Interviewer: The target is a helix-turn-helix domain-containing protein from the Terrabacteria group: MSTTMNPEKRRAELAHFLRNRRSRLAPTQVGLPEAGRRRTPGLRREEVATLANVSVTWYTWLEQGRDIKVSVPVLEGIGRCIIVP

The starting antibody Fv is: VH: QVQLQQSGAELVKPGASVKLSCKASGYIYTNSEMQWVKQRPGQGLEWIGEIGLGNGAENYNQKFKGKATLTVDTSSSTAYMQLSSLTSEDSAVYYCANRYNDITYWGQGTTLTVSS VL: DVVMTQTPLSLPVSLGDQASISCRSSQSLLDDEGDQVLHWYLQKPGQSPKLLIYKASNRASGVPDRFSGSGSGTDFTLKISRVEAEDLGVYFCSQSYDPPITFGGGTKLEIK

Structure prediction before any mutation:
Amino acid sequence: MSTTMNPEKRRAELAHFLRNRRSRLAPTQVGLPEAGRRRTPGLRREEVATLANVSVTWYTWLEQGRDIKVSVPVLEGIGRCIIVP
Amino acid sequence: QVQLQQSGAELVKPGASVKLSCKASGYIYTNSEMQWVKQRPGQGLEWIGEIGLGNGAENYNQKFKGKATLTVDTSSSTAYMQLSSLTSEDSAVYYCANRYNDITYWGQGTTLTVSS
Amino acid sequence: DVVMTQTPLSLPVSLGDQASISCRSSQSLLDDEGDQVLHWYLQKPGQSPKLLIYKASNRASGVPDRFSGSGSGTDFTLKISRVEAEDLGVYFCSQSYDPPITFGGGTKLEIK
Repeated sequence: MSTTMNPEKRRAELAHFLRNRRSRLAPTQVGLPEAGRRRTPGLRREEVATLANVSVTWYTWLEQGRDIKVSVPVLEGIGRCIIVP
Repeated sequence: QVQLQQSGAELVKPGASVKLSCKASGYIYTNSEMQWVKQRPGQGLEWIGEIGLGNGAENYNQKFKGKATLTVDTSSSTAYMQLSSLTSEDSAVYYCANRYNDITYWGQGTTLTVSS
Repeated sequence: DVVMTQTPLSLPVSLGDQASISCRSSQSLLDDEGDQVLHWYLQKPGQSPKLLIYKASNRASGVPDRFSGSGSGTDFTLKISRVEAEDLGVYFCSQSYDPPITFGGGTKLEIK
């Protein structure tokens, strides 16, 4: 029997990781301006979505742990946007 | 604004397959999705699925897995939907709709008639 | 799947009347950013659907202000303050909170 985590828990853990990671990034660390008023620390969902070339709705579904298909190339694209040395 | 041009009406026999197209032009966002929606008379609207215009990422309504296959030619911003093993239940108007953030623009629809 | 229920199915009106259409979802559509992820579309006779209202209360570009949306959680309302002939057609609510995207059964706004 596989010891793998159930899919729902895995989706929730990915969602938590993504939210946590983007909340710790300043816009200038990913090439965005700091100009204008910001109401949240870190990057907004729409900013990550734009940088990763996915829609805000699709990215929101991902961050909410919805049952959607996430290919490795798409996940790697998101990772490149929110994993900065 | 994006404009969507769908392929023309189709008349096909049961058991065949058909490939419908939807070409996006105007202001096109590669980080948007092309959605596909089925409308039969008196049945309202059913979401078939969507495909990312820039990355080809697919997301299907489970009801249409095995019936519909979505593809995209990212260089021409043209999305395709292939419907297989056609029956009379597949006779409908099919819309493509481009979604960017909260905003959705619809094509003119393609009428598919499955008749022996 | 989130089930969307619209009432009424048919809404006969006289021009100039106020119209009110109800949409109820089988689960809350309030997301973790405070948005009500419900949208309204109008399909005029012989035409494709067009977006009227997104996220419960925001009018799409070019939509007259006689259209207003309200509601929260599971209960939503579209109001038309003064119905004009161009407003006739079928209204659909839709949720994009939880895929698959689902639609209400529609409300036909028609002349008495």

Designer: All structures and binding outcomes here are predictions from modeled interfaces, not measurements.

Interviewer: Numbering each chain sequentially, the first step puts leucine in place of heavy Glu33, glutamine in place of heavy Asn55 and alanine in place of light Glu33. What happens?

Designer: It scores far below the starting design, our reference. Leucine cannot keep heavy Glu33's hydrogen bond to target Ser55, nor alanine light Glu33's salt bridge to target Arg45. Those losses may matter, but the variant cannot be placed reliably.

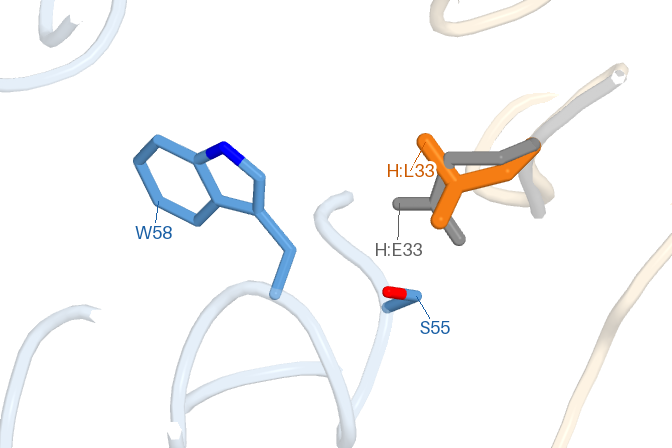
Leucine (orange) in place of heavy Glu33 (gray), overlaid on the earlier pose beside target Ser55 and Trp58 (blue). Throughout, dashed lines are the polar contacts of just the one model drawn; the text goes by what most predictions agree on, which may be fewer bonds.

Interviewer: What about serine in place of heavy Thr30, tyrosine in place of heavy Glu33 and proline in place of heavy Arg99?

Designer: Predicted affinity is much lower. The original residues contact target Asn53, Ser55 and Thr57, respectively. The new arrangement is uncertain, though tyrosine could crowd this polar stretch and proline distort heavy CDR3.

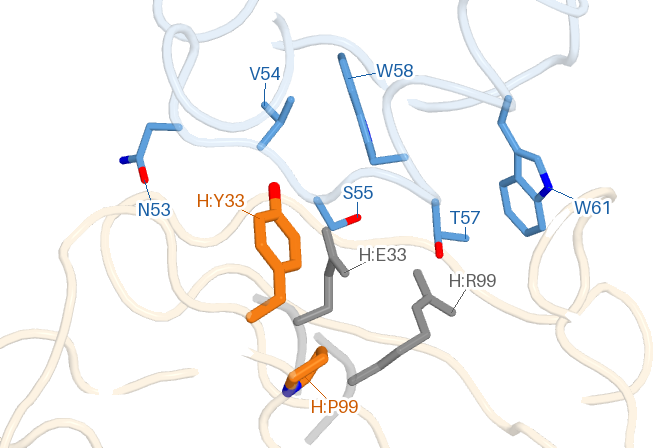
Heavy Tyr33 and Pro99, with target Ser55, Thr57 and Trp58.

Interviewer: And leucine in place of heavy Gly54, threonine in place of light Ser96 and leucine in place of light Pro99?

Designer: That scores far below the reference. Originally, light Ser96's backbone hydrogen-bonds to target Trp61, while light Pro99 rests against target Trp61 and Arg66. The replacements may reshape this loop, but no dependable pose shows how.

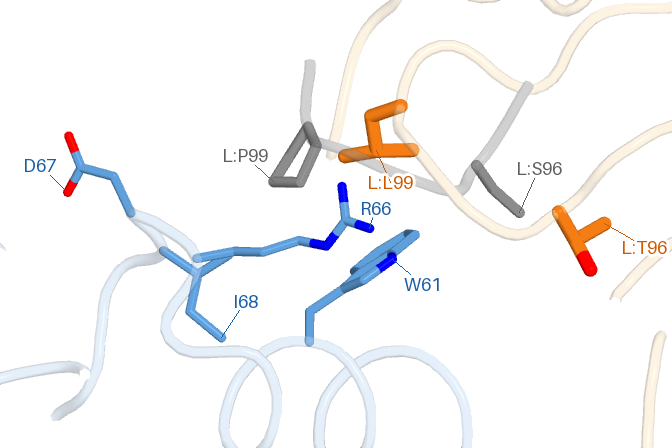
Light Leu99 and Thr96, with target Trp61 and Arg66.

Interviewer: Asparagine in place of heavy Glu50, glutamate in place of heavy Gly54 and proline in place of light Ser96?

Designer: This is expected to be a weaker binder. Heavy Glu50 and light Ser96 both meet target Trp61 in the reference, so its surroundings may be disturbed. The new contacts are unresolved.

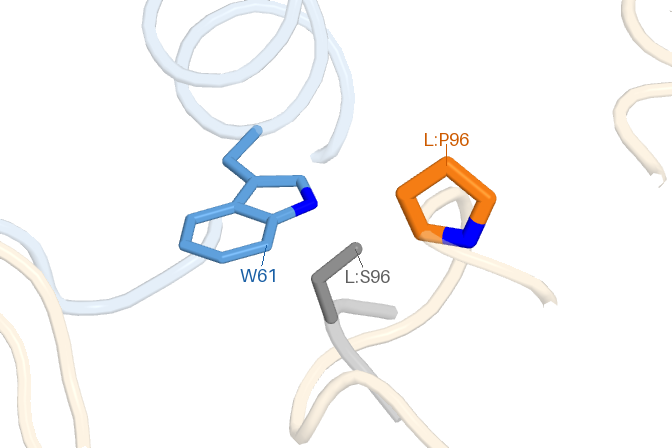
Proline in place of light Ser96, with target Trp61.

Interviewer: How about glutamine in place of heavy Gly54, histidine in place of light Asp32 and glutamine in place of light Glu33?

Designer: Predicted affinity is lower. Both light-chain acids form salt bridges with target Arg45 in the reference. Removing their charge plausibly hurts, although the variant's position is unclear.

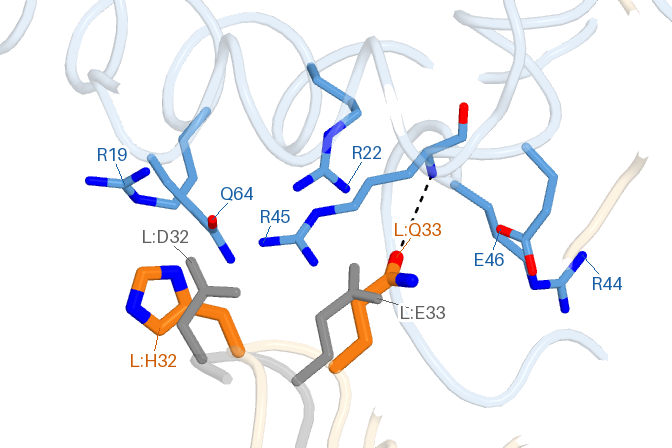
Light Gln33 and His32, with target Arg19, Arg22 and Arg45.

Interviewer: Proline in place of heavy Asn31, glutamine in place of heavy Glu33 and isoleucine in place of light Asp32?

Designer: It scores below the reference. Heavy Asn31 makes backbone hydrogen bonds with target Asn53 and Ser55, and proline lacks a backbone NH. Isoleucine also removes a charge facing target Arg45. Without a trustworthy pose, these remain possible explanations.

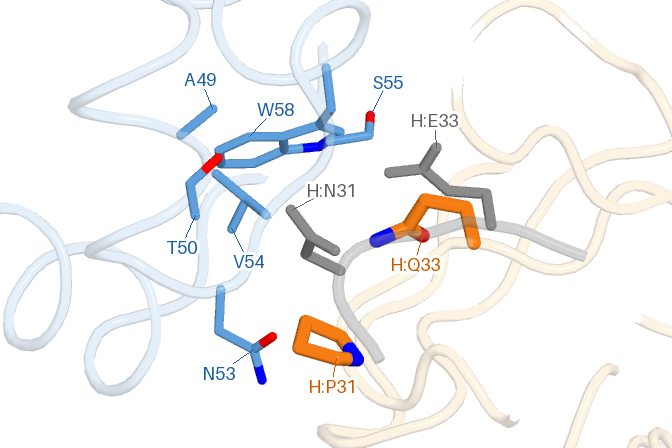
Heavy Pro31 and Gln33, overlaid on the earlier pose beside target Asn53 and Ser55.

Interviewer: What follows from histidine in place of heavy Asn31, arginine in place of heavy Asn101 and tryptophan in place of light Ser96?

Designer: A weaker binder is expected. The originals sit against target Asn53, Val56 and Trp61, respectively. The larger replacements may not fit, but their placement is unknown.

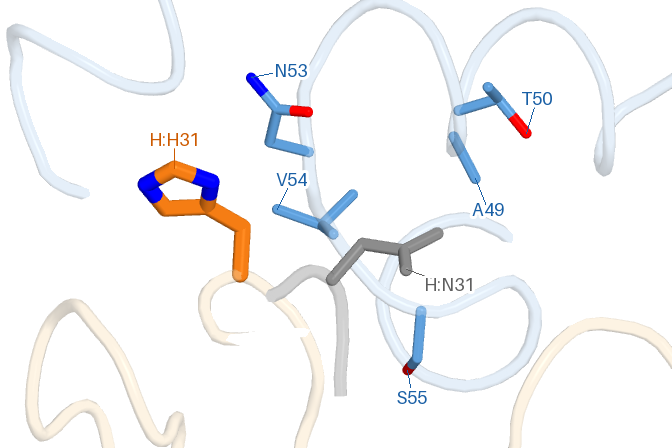
Histidine in place of heavy Asn31, with target Asn53 and Val54.

Interviewer: And serine in place of heavy Asn31, isoleucine in place of light Ser96 and arginine in place of light Pro99?

Designer: Predicted affinity is far lower. No clear pose emerges. Arginine may be repelled by target Arg66, which light Pro99 packs against, and serine may cover less of target Asn53 and Val54.

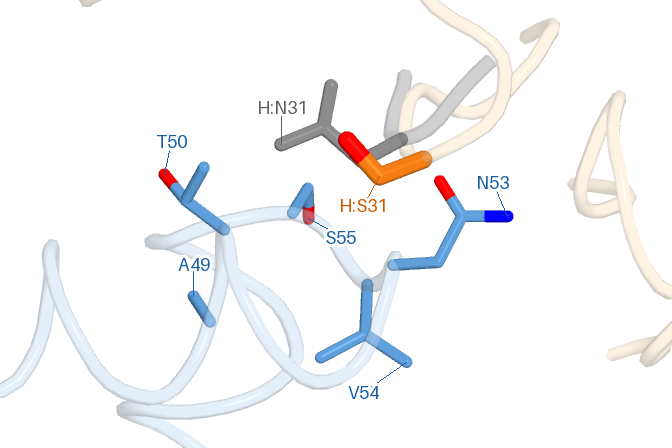
Heavy Ser31, overlaid on the earlier pose beside target Asn53 and Val54.

Interviewer: Lysine in place of heavy Tyr29, proline in place of heavy Ala57 and phenylalanine in place of light Val37?

Designer: This scores far above the reference and takes over that role, carrying all three replacements forward. Heavy Ala57 only grazes target Val74, whereas proline packs against target Trp58 and Lys69. Light Phe37 newly brushes target Thr60 and Gln64; heavy position 29 still makes no steady contact.

Heavy Asn55 gains hydrogen bonds to the target backbone at Ala52 and Asn53, and heavy Asn31 gains one to target Thr50, although backbone bonds involving target Ser55 and Thr57 disappear. Proline may brace heavy CDR2 against the aromatic ring, but its contribution is not isolated.

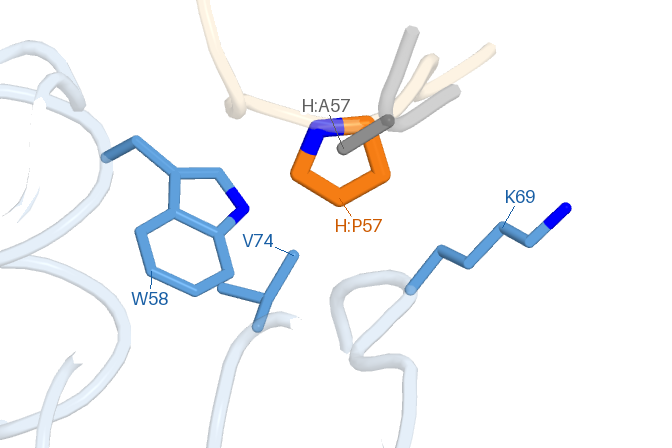
Proline in place of heavy Ala57, with target Trp58, Lys69 and Val74.

Interviewer: What about methionine in place of heavy Thr30, lysine in place of heavy Glu58 and asparagine in place of light Asp32?

Designer: It scores below the new reference. Methionine loses the hydrogen bond to target Asn53, lysine the salt bridge to target Lys69, and asparagine the bridge to target Arg45. Light Asp35 picks up that arginine, apparently without compensating fully.

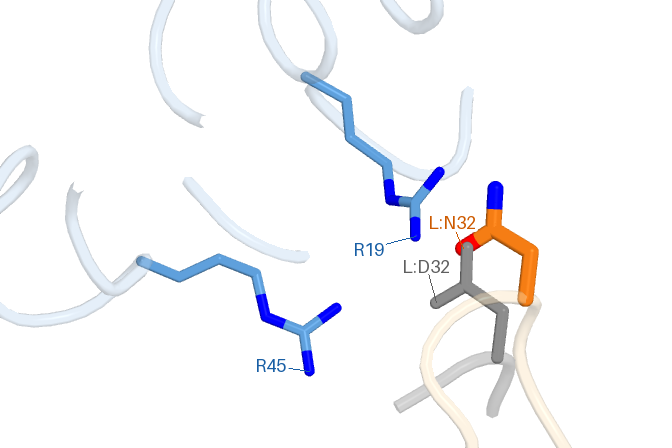
Asparagine in place of light Asp32, with target Arg19 and Arg45.

Interviewer: Asparagine in place of heavy Glu50, threonine in place of heavy Gly56 and histidine in place of heavy Arg99?

Designer: Predicted affinity is higher, and this becomes the reference. Where glycine hardly reaches the target, threonine hydrogen-bonds to the backbone of target Ser55 and packs against target Trp58, a site that seems to suit its hydroxyl and methyl groups. Histidine keeps arginine's hydrogen bond to target Thr57, with less packing. Asparagine eases off target Trp61, which heavy Trp47 now contacts. The gain belongs to the combination.

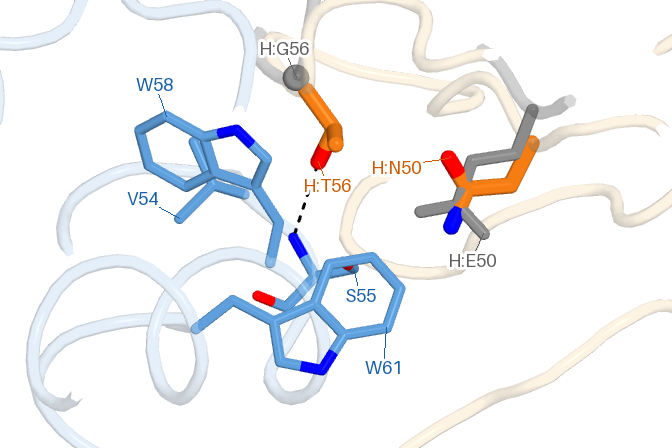
Heavy Thr56 and Asn50, with target Ser55, Trp58 and Trp61.

Interviewer: And tyrosine in place of heavy Thr30, asparagine in place of heavy Ser32 and glycine in place of heavy Glu33?

Designer: That is expected to be a weaker binder. Tyrosine trades a hydrogen bond to target Asn53 for packing against target Thr50. Glycine gives up glutamate's packing and hydrogen bond at target Ser55, which heavy position 32 still only skims. The lost polar contacts may be responsible.

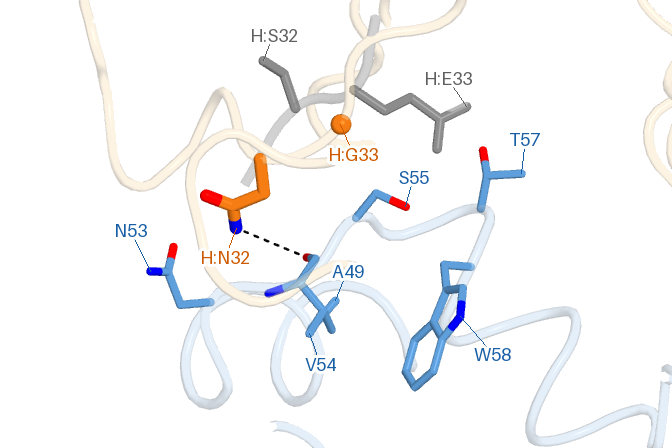
Heavy Gly33 and Asn32, with target Ser55 and Thr57.

Interviewer: Glycine in place of heavy Thr56, alanine in place of heavy Pro57 and aspartate in place of heavy Asn101?

Designer: It scores below the reference. The restored glycine and alanine lose hold of the target, including Trp58, and heavy Asn55 loses its bonds to the target backbone. Aspartate also brings negative charge near target Glu46, probably unfavorably.

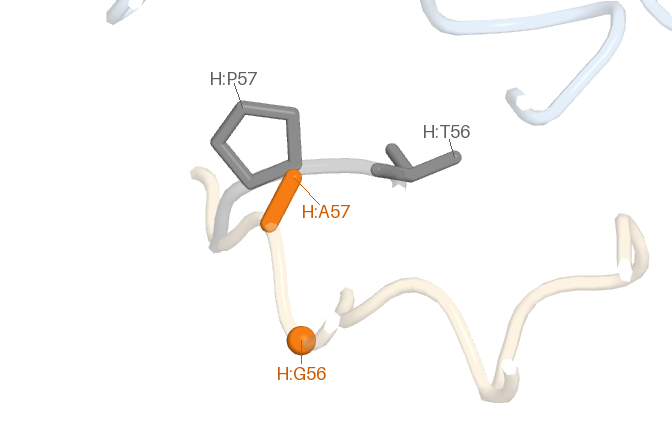
Heavy Gly56 and Ala57, with the old binder overlaid on the new pose.

Interviewer: How about arginine in place of heavy His99, tyrosine in place of light Phe37 and asparagine in place of light Asp98?

Designer: Predicted affinity is about the same, so the reference stays. Tyrosine keeps the packing against target Thr60 and adds a hydrogen bond to target Arg45. That may offset the losses: light Glu33's salt bridge to that arginine, light Asp98's to target Arg66, and heavy His99's hydrogen bond to target Thr57.

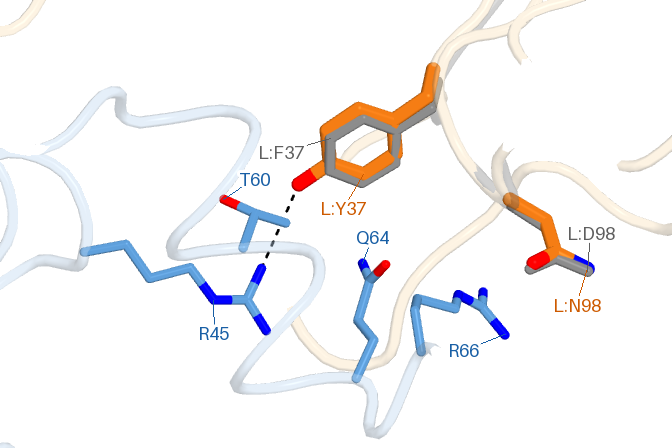
Light Tyr37 and Asn98, with target Arg45, Thr60 and Arg66.

Interviewer: Glutamate in place of heavy Asn50, glycine in place of heavy Pro57 and aspartate in place of heavy Asn101?

Designer: This scores far below the reference. Glutamate regains packing against target Trp61, and aspartate, like asparagine, makes only glancing contact. But glycine loses proline's contacts with target Trp58 and Lys69, and heavy Glu58 stops packing against that lysine, perhaps because the loop loosens.

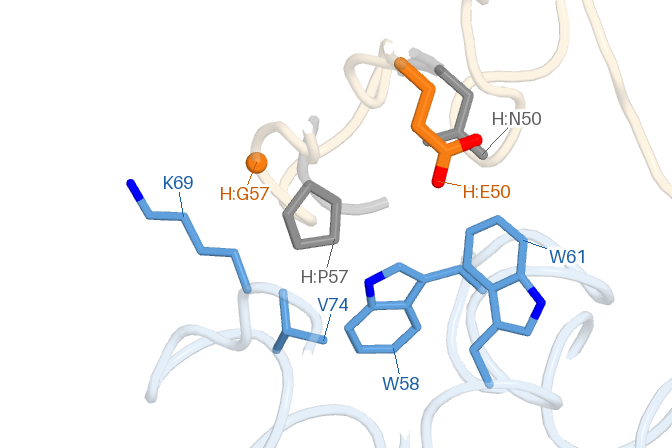
Heavy Gly57 and Glu50, with target Trp58, Trp61 and Lys69.

Interviewer: Which design comes out best overall?

Designer: The one from step eleven, carrying heavy Lys29, Asn50, Thr56, Pro57 and His99, plus light Phe37. It scores far above the start, with moderate confidence in its predicted interface.

Its sequence is: VH: QVQLQQSGAELVKPGASVKLSCKASGYIKTNSEMQWVKQRPGQGLEWIGNIGLGNTPENYNQKFKGKATLTVDTSSSTAYMQLSSLTSEDSAVYYCANHYNDITYWGQGTTLTVSS VL: DVVMTQTPLSLPVSLGDQASISCRSSQSLLDDEGDQFLHWYLQKPGQSPKLLIYKASNRASGVPDRFSGSGSGTDFTLKISRVEAEDLGVYFCSQSYDPPITFGGGTKLEIK

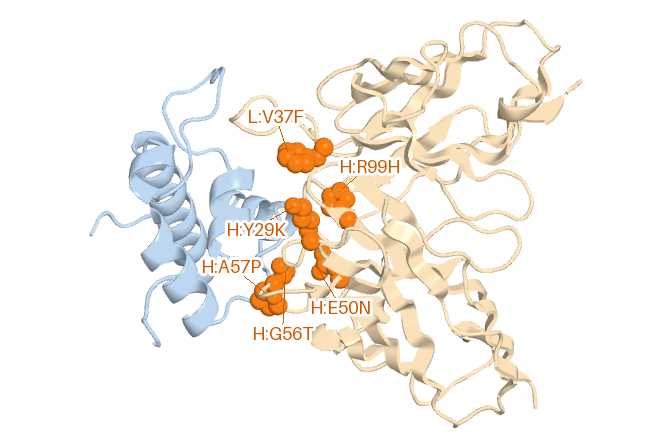
The final complex, with the target pale blue, the binder pale orange and side chains differing from the start as orange spheres.

Interviewer: What does this target want from a binder?

Designer: The predictions favor compact residues around the target's tryptophans: heavy Thr56 and Pro57 against target Trp58, and light Ser96, Pro99 and Ile101 around target Trp61. They favor hydrogen-bonding residues at heavy 30, 31, 33 and 55, facing the target's Thr50 to Ser55 stretch. Acids suit its basic patches: light 31 to 33 around target Arg19, Arg22 and Arg45, and heavy Glu58 beside target Lys69. Light Tyr97 and Asp98 engage target Arg66, though that salt bridge appears less essential.

They disfavor combinations that strip charge from light CDR1, shrink heavy Pro57, or replace heavy Asn31, heavy Glu33, light Ser96 or light Pro99. An acid near target Glu46 also looks best avoided. Because every step combines replacements, each single-position preference remains an inference.